# Side-chain mutations in a minibinder against a DUF192 protein

A single tryptophan, set in a loop, marked the binding site on the target, a DUF192 domain-containing protein from Acidobacteriota. The binder was a helical protein of 74 residues.

Target sequence: MKIRVHNRTKDTLVADAADVANTSETRKEGLLKRTGLTPGEGLWITPCEAVHCFFMKFTIDIVFLNKAKQVVKVSPSVKPWRVAGSLRAHSVLELPEGQIQATGTARGDQLEFEKLPA

Starting binder: GLSDEERARLVLRGYKRLIRRARDPEEREELMLEGEVTIAIIHEIEAGKPGATHEFTKEEARKQRPELEEYVRQ

The predicted pose of the binder on its target:
Amino acid sequence: MKIRVHNRTKDTLVADAADVANTSETRKEGLLKRTGLTPGEGLWITPCEAVHCFFMKFTIDIVFLNKAKQVVKVSPSVKPWRVAGSLRAHSVLELPEGQIQATGTARGDQLEFEKLPA
Amino acid sequence: GLSDEERARLVLRGYKRLIRRARDPEEREELMLEGEVTIAIIHEIEAGKPGATHEFTKEEARKQRPELEEYVRQ
Repeated sequence: MKIRVHNRTKDTLVADAADVANTSETRKEGLLKRTGLTPGEGLWITPCEAVHCFFMKFTIDIVFLNKAKQVVKVSPSVKPWRVAGSLRAHSVLELPEGQIQATGTARGDQLEFEKLPA
Repeated sequence: GLSDEERARLVLRGYKRLIRRARDPEEREELMLEGEVTIAIIHEIEAGKPGATHEFTKEEARKQRPELEEYVRQ
């Protein structure tokens, strides 16, 4: 399943076609098998309050969202061997490095998800 | 260079320092969450299964809370 993610507050496109990790198997896998994310990609993980990048091969941006998909925390440029979490999060959006800055995404922003056809 | 376990334990030592210094309860609890995740990853490395779990809910991470609390006290 793919989703398109808009930042409604800033009127910017956050992800063109992000993957969804909402099963035990997909949540555990995350991005660990990948060598990178291309522009427009992302991974939305739910439920999730923390992620680790210990064995990742590339840097990512991480956006933490509550149930209403409002941004509760942003963690730009999370390098390998780091952990990031938020007590207020219900889900996490993982993005290519630089996407938070490029879209102006900040705490308090309202995101909007659109399910893409197969 | 450092082994995966040695690197992870350095990360955990960093959380211990931050947790002990934190004065805001919400900030401290968030650091505890990240420390709990770090301990879970150390256990995966020790078991020969590094990277078995990428994402955590608060409930999943909390399983490591007693070990983290003991570590922070030392």

All structures were predicted, and every verdict on binding was computed from them rather than measured.

Initially, the binder's first two helices covered target W81, F54 and F55, while the loop after helix 2 formed backbone hydrogen bonds with target K28, E49, A50 and H52. Each trial mutated the best design so far, the current lead, and was compared with it.

## Trial 1: A8V/A52E

Under A8V/A52E, predicted affinity for the target went up. In binder helix 1, A8 had touched only target F54, whereas the larger valine reached W81 too. Binder loop position 52 only grazed target K28, before and after. Fuller coverage of the aromatic rings was a plausible cause, although neither mutation was tested alone. Both were carried forward.

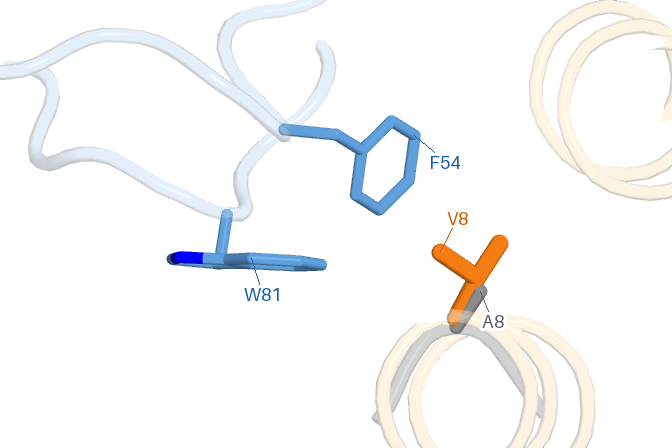
A8V beside target F54 and W81, with the old side chain in gray, the new one in orange and target residues in blue. Each close-up shows one of several predicted models, with close polar atoms joined by dashes; only those that persist from model to model count as bonds in the text.

## Trial 2: H54Q

The mutation modeled next was H54Q, and it appeared to enhance binding. In the binder loop, both residues made backbone hydrogen bonds with target K28 and H52 and lay against G30 and L32. Glutamine gave up histidine's hydrogen bond to target E94 but added bonds to the backbone of L31 and L32. Its flexible amide, both donor and acceptor, may have matched these backbone groups better than a rigid ring did. H54Q joined the current lead.

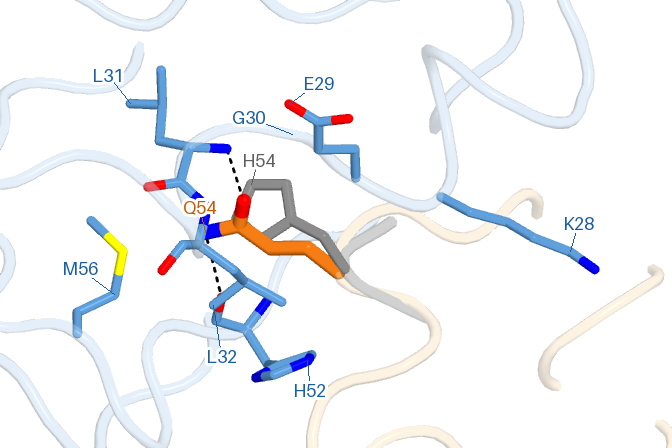
H54Q among target K28, G30, L31, L32 and H52.

## Trial 3: F56Y

Within the binder, F56Y did not appreciably alter predicted affinity. This loop residue held target E49 and A50 through its backbone, and the added hydroxyl left those hydrogen bonds intact. F56 was retained.

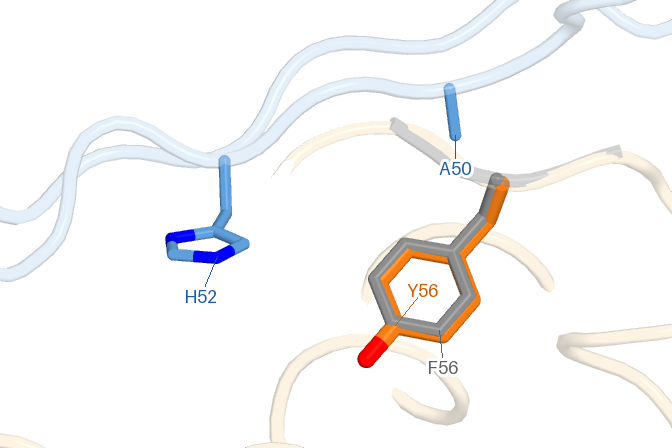
F56Y near target A50 and H52.

## Trial 4: E55A

Predicted binding after E55A was better than that of the current lead. The binder's loop glutamate had rested against target I45 and C48, with its negative charge close to that of target E94. Alanine kept only the I45 contact, and neighboring binder Q54 gained a hydrogen bond to E94. Relief of charge repulsion, perhaps helped by the smaller size, probably outweighed the lost packing. E55A was carried forward.

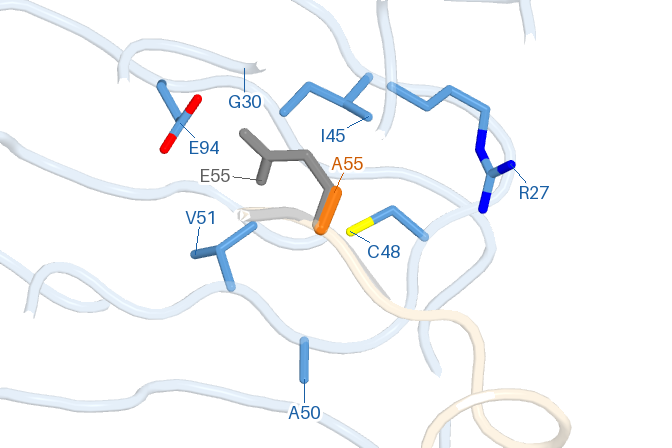
E55A with nearby target residues, including I45, C48 and E94.

## Trial 5: I41T

Under I41T, computed affinity held steady. In binder helix 2, isoleucine had contacted target H52, F54 and F55. Threonine, smaller and more polar but likewise branched at the beta carbon, lost H52 and kept both phenylalanines. That histidine contact seemed dispensable, but without a gain, I41 stayed.

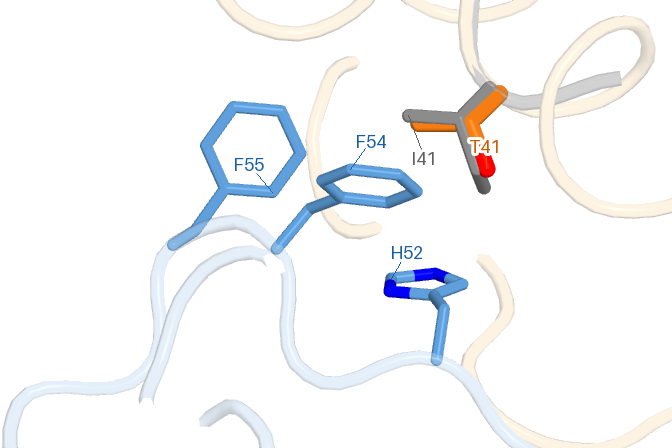
I41T facing target H52, F54 and F55.

## Trial 6: A55I

When A55I was modeled, it appeared to impair binding severely. Where the binder's loop alanine had touched only target I45, isoleucine also met R27, C48 and V51, while binder Q54 lost its own contact with V51. The bulky side chain may have crowded the loop out of its preferred position, since more contact need not mean a better fit. A55 was kept.

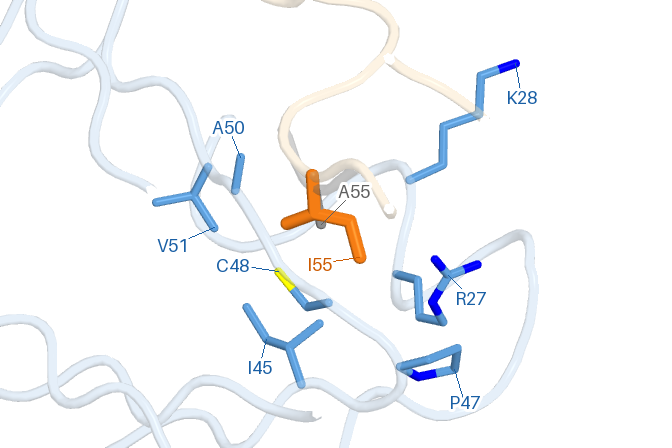
A55I surrounded by target R27, I45, C48 and V51.

## Trial 7: L33D/F56L

The L33D/F56L pair greatly decreased the binder's predicted affinity. L33, in helix 2, had covered target E49, A50, G85 and L87, but aspartate scarcely reached L87. Binder E30 also lost its salt bridge to target K73 and its hydrogen bond to the L87 backbone. In the binder loop, L56 preserved the backbone bonds of F56.

Replacing a well-packed leucine with a short, charged residue near target E49 was the likelier cause, though the loss of the aromatic ring could have contributed. Neither mutation was kept.

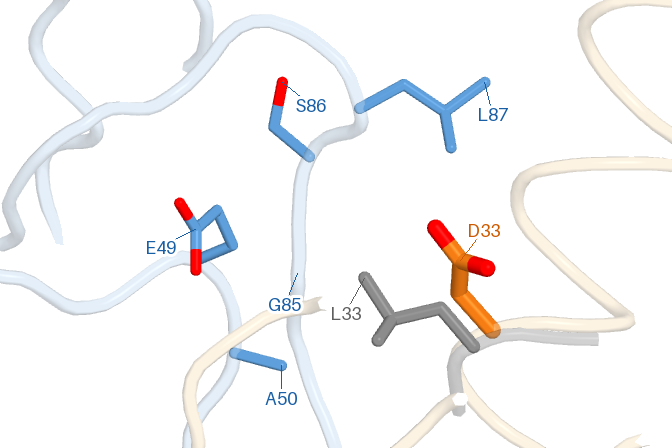
L33D opposite target E49, A50, G85, S86 and L87.

## Trial 8: V37Y/Q54Y

Modeled binding after V37Y/Q54Y was far worse than that of the current lead. In binder helix 2, Y37 kept valine's contact with target V83 but exchanged H52 for A50. In the loop, Y54 touched a broader area and still hydrogen-bonded to target E94, yet lost glutamine's bonds to the backbone of K28, L31 and H52. Binder L33 also lost most of its packing. Either large ring could have disturbed the fit, and both were discarded.

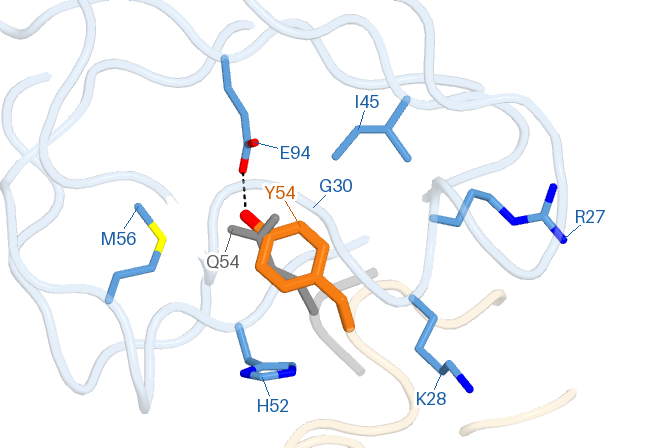
Q54Y amid target K28, G30, I45, H52, M56 and E94.

## Trial 9: K58M

Under K58M, predicted affinity stayed about level. In binder helix 3, methionine preserved lysine's packing and backbone hydrogen bond with target E49 and added a contact with L87. The positive charge therefore seemed unnecessary, despite the acidic partner. The current lead was unchanged.

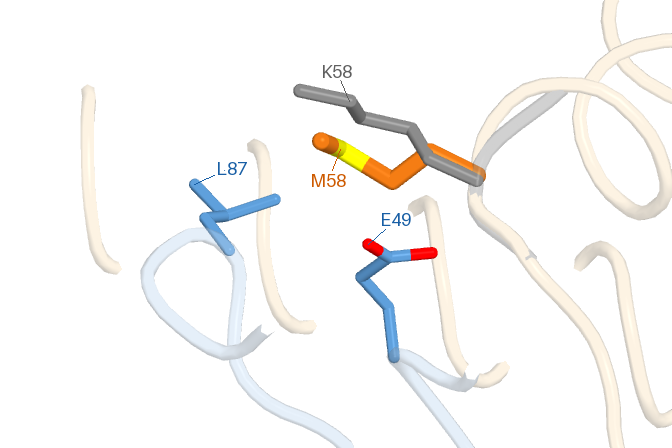
K58M alongside target E49 and L87.

## Trial 10: G51Y/K58W

The pair modeled here was G51Y/K58W, and it appeared to weaken binding sharply. The binder's loop glycine had only brushed target L32 and F55, whereas tyrosine lay against H52. W58 kept the contacts with target E49, reached A50 and G85, and hydrogen-bonded to the S86 backbone. Elsewhere, some contacts formed, but binder D4 and V11 parted from target F55 and F54, respectively.

Added bulk may have shifted the binder, or the loop may have needed glycine's flexibility. The trial could not separate these explanations, and neither mutation was retained.

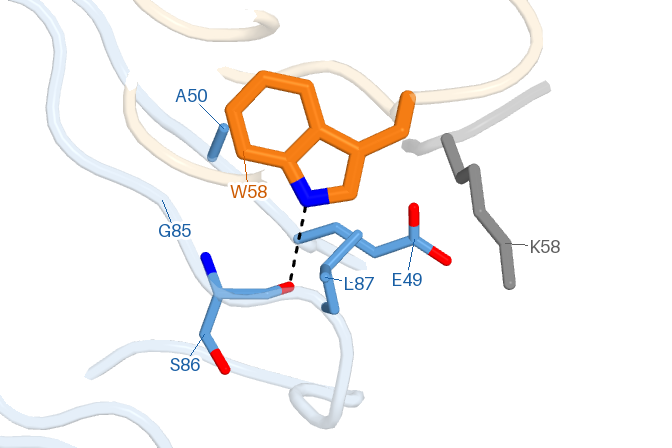
K58W with target E49, A50, G85, S86 and L87.

## Trial 11: I41L

Within the binder, I41L decreased predicted affinity. Leucine touched target H52, F54 and F55 just as isoleucine had, but binder V8 lost target W81, and binder T38 lost target F54. Because threonine had been tolerated, beta branching may have mattered more here than hydrophobicity alone. I41 remained.

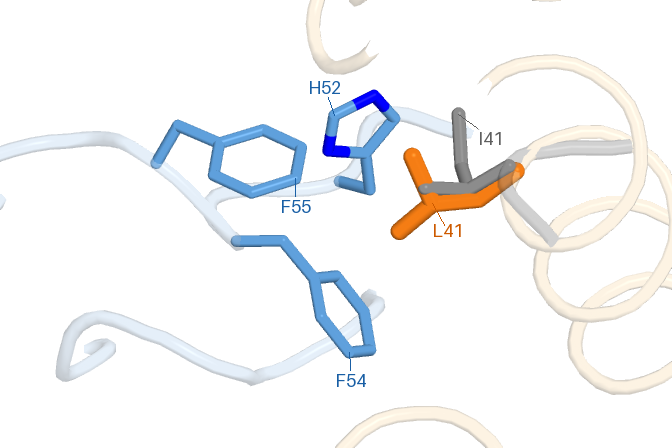
I41L against target H52, F54 and F55.

## Trial 12: T38G/K58G

Computed binding after T38G/K58G was on par with that of the current lead. In binder helix 2, G38 gave up most of threonine's contact with target F54. G58 lost the packing against target E49 but kept the backbone hydrogen bond, which needs no side chain. Neither original side chain appeared essential, and the pair was not adopted.

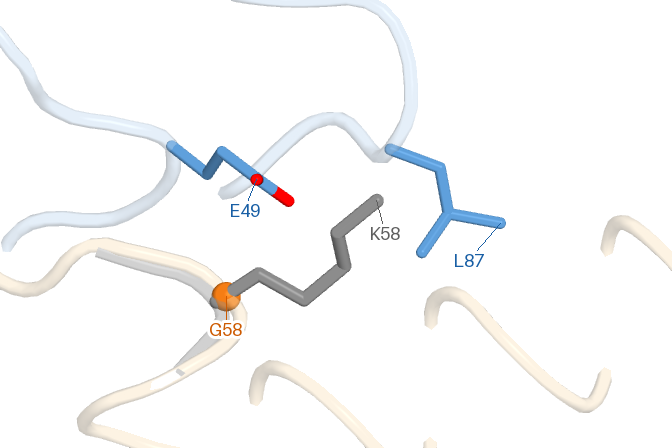
K58G near target E49 and L87.

## Trial 13: A55Q

Under A55Q, predicted affinity went down. Glutamine extended from the binder loop beyond target I45 to R27, C48 and V51, and hydrogen-bonded to the R27 backbone. As with isoleucine, however, binder Q54 lost target V51 and binder L33 lost target L87. Alanine had now outranked charged, hydrophobic and neutral polar alternatives, which suggested limited room. A55 stayed.

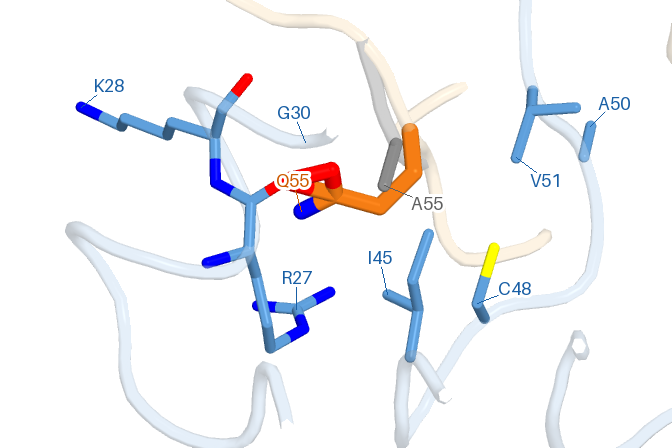
A55Q among target R27, I45, C48 and V51.

## Trial 14: I45V/E52S

When modeled, I45V/E52S appeared to leave binding unaffected. The shorter valine in binder helix 2 still reached target F55. Serine in the loop, like the glutamate before it, only skimmed target K28 and L32. Little changed at the interface, and neither mutation was carried forward.

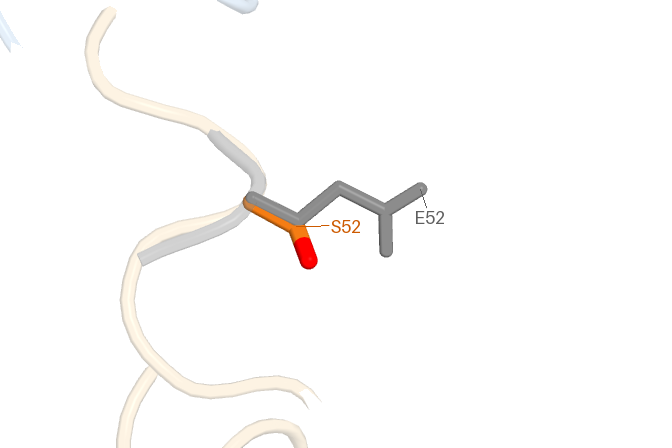
E52S, with no target residue close enough to be drawn.

## Trial 15: T38V

The T38V mutation made little difference to the binder's predicted affinity. Exchanging a hydroxyl for a methyl group preserved both the residue's shape and its contact with target F54. Together with the earlier glycine variant, this suggested a tolerant position. T38 was retained.

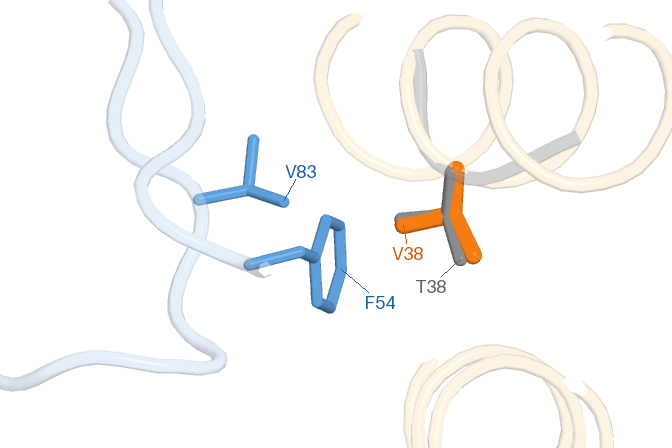
T38V beside target F54 and V83.

## Trial 16: I45L

Predicted binding after I45L was comparable to that of the current lead. Leucine, like isoleucine and valine, rested on target F55. Branching seemed to matter less here than at binder position 41, one helical turn earlier. The current lead stood.

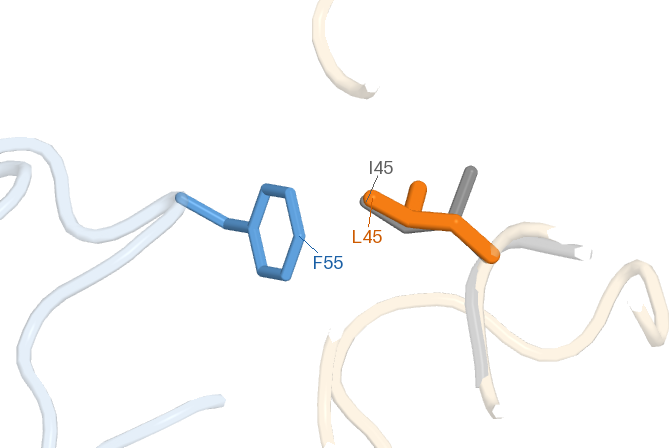
I45L next to target F55.

## The combined design: A8V/A52E/H54Q/E55A

The best design overall carried A8V/A52E/H54Q/E55A. It was predicted to bind far better than the starting binder, and its interface was modeled with confidence.

Final binder: GLSDEERVRLVLRGYKRLIRRARDPEEREELMLEGEVTIAIIHEIEAGKPGETQAFTKEEARKQRPELEEYVRQ

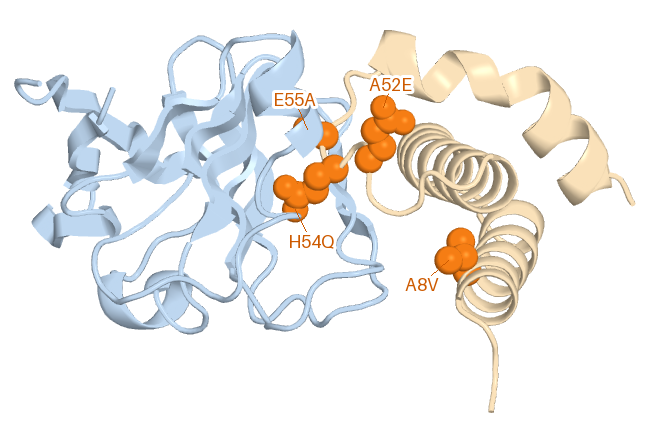
The final complex, with the target in pale blue, the binder in pale orange and the side chains of A8V/A52E/H54Q/E55A as orange spheres.

## What this target wanted from a binder

The predictions favored a binder loop that hydrogen-bonded to the target backbone through positions 54 and 56. Glutamine did best at position 54, and a small, uncharged alanine at 55, near target I45 and E94. Position 56 accepted phenylalanine or tyrosine.

On the helices, the favored design covered target F54, F55 and W81 with mostly aliphatic side chains, including valine at position 8, a beta-branched residue at 41, and isoleucine, valine or leucine at 45. It also kept hydrophobic L33 and V37. Salt bridges from binder E30 and E34 to target K73, E26 to R88, and E60 to R27 were present but not tested directly. Binder positions 38, 52 and 58 each tolerated more than one residue.

The predictions argued against larger side chains at binder position 55 and against leucine at 41. They also disfavored L33D/F56L, V37Y/Q54Y and G51Y/K58W, though only as pairs. In these models, added bulk tended to fare poorly when its new contacts came at the expense of established packing or backbone hydrogen bonds.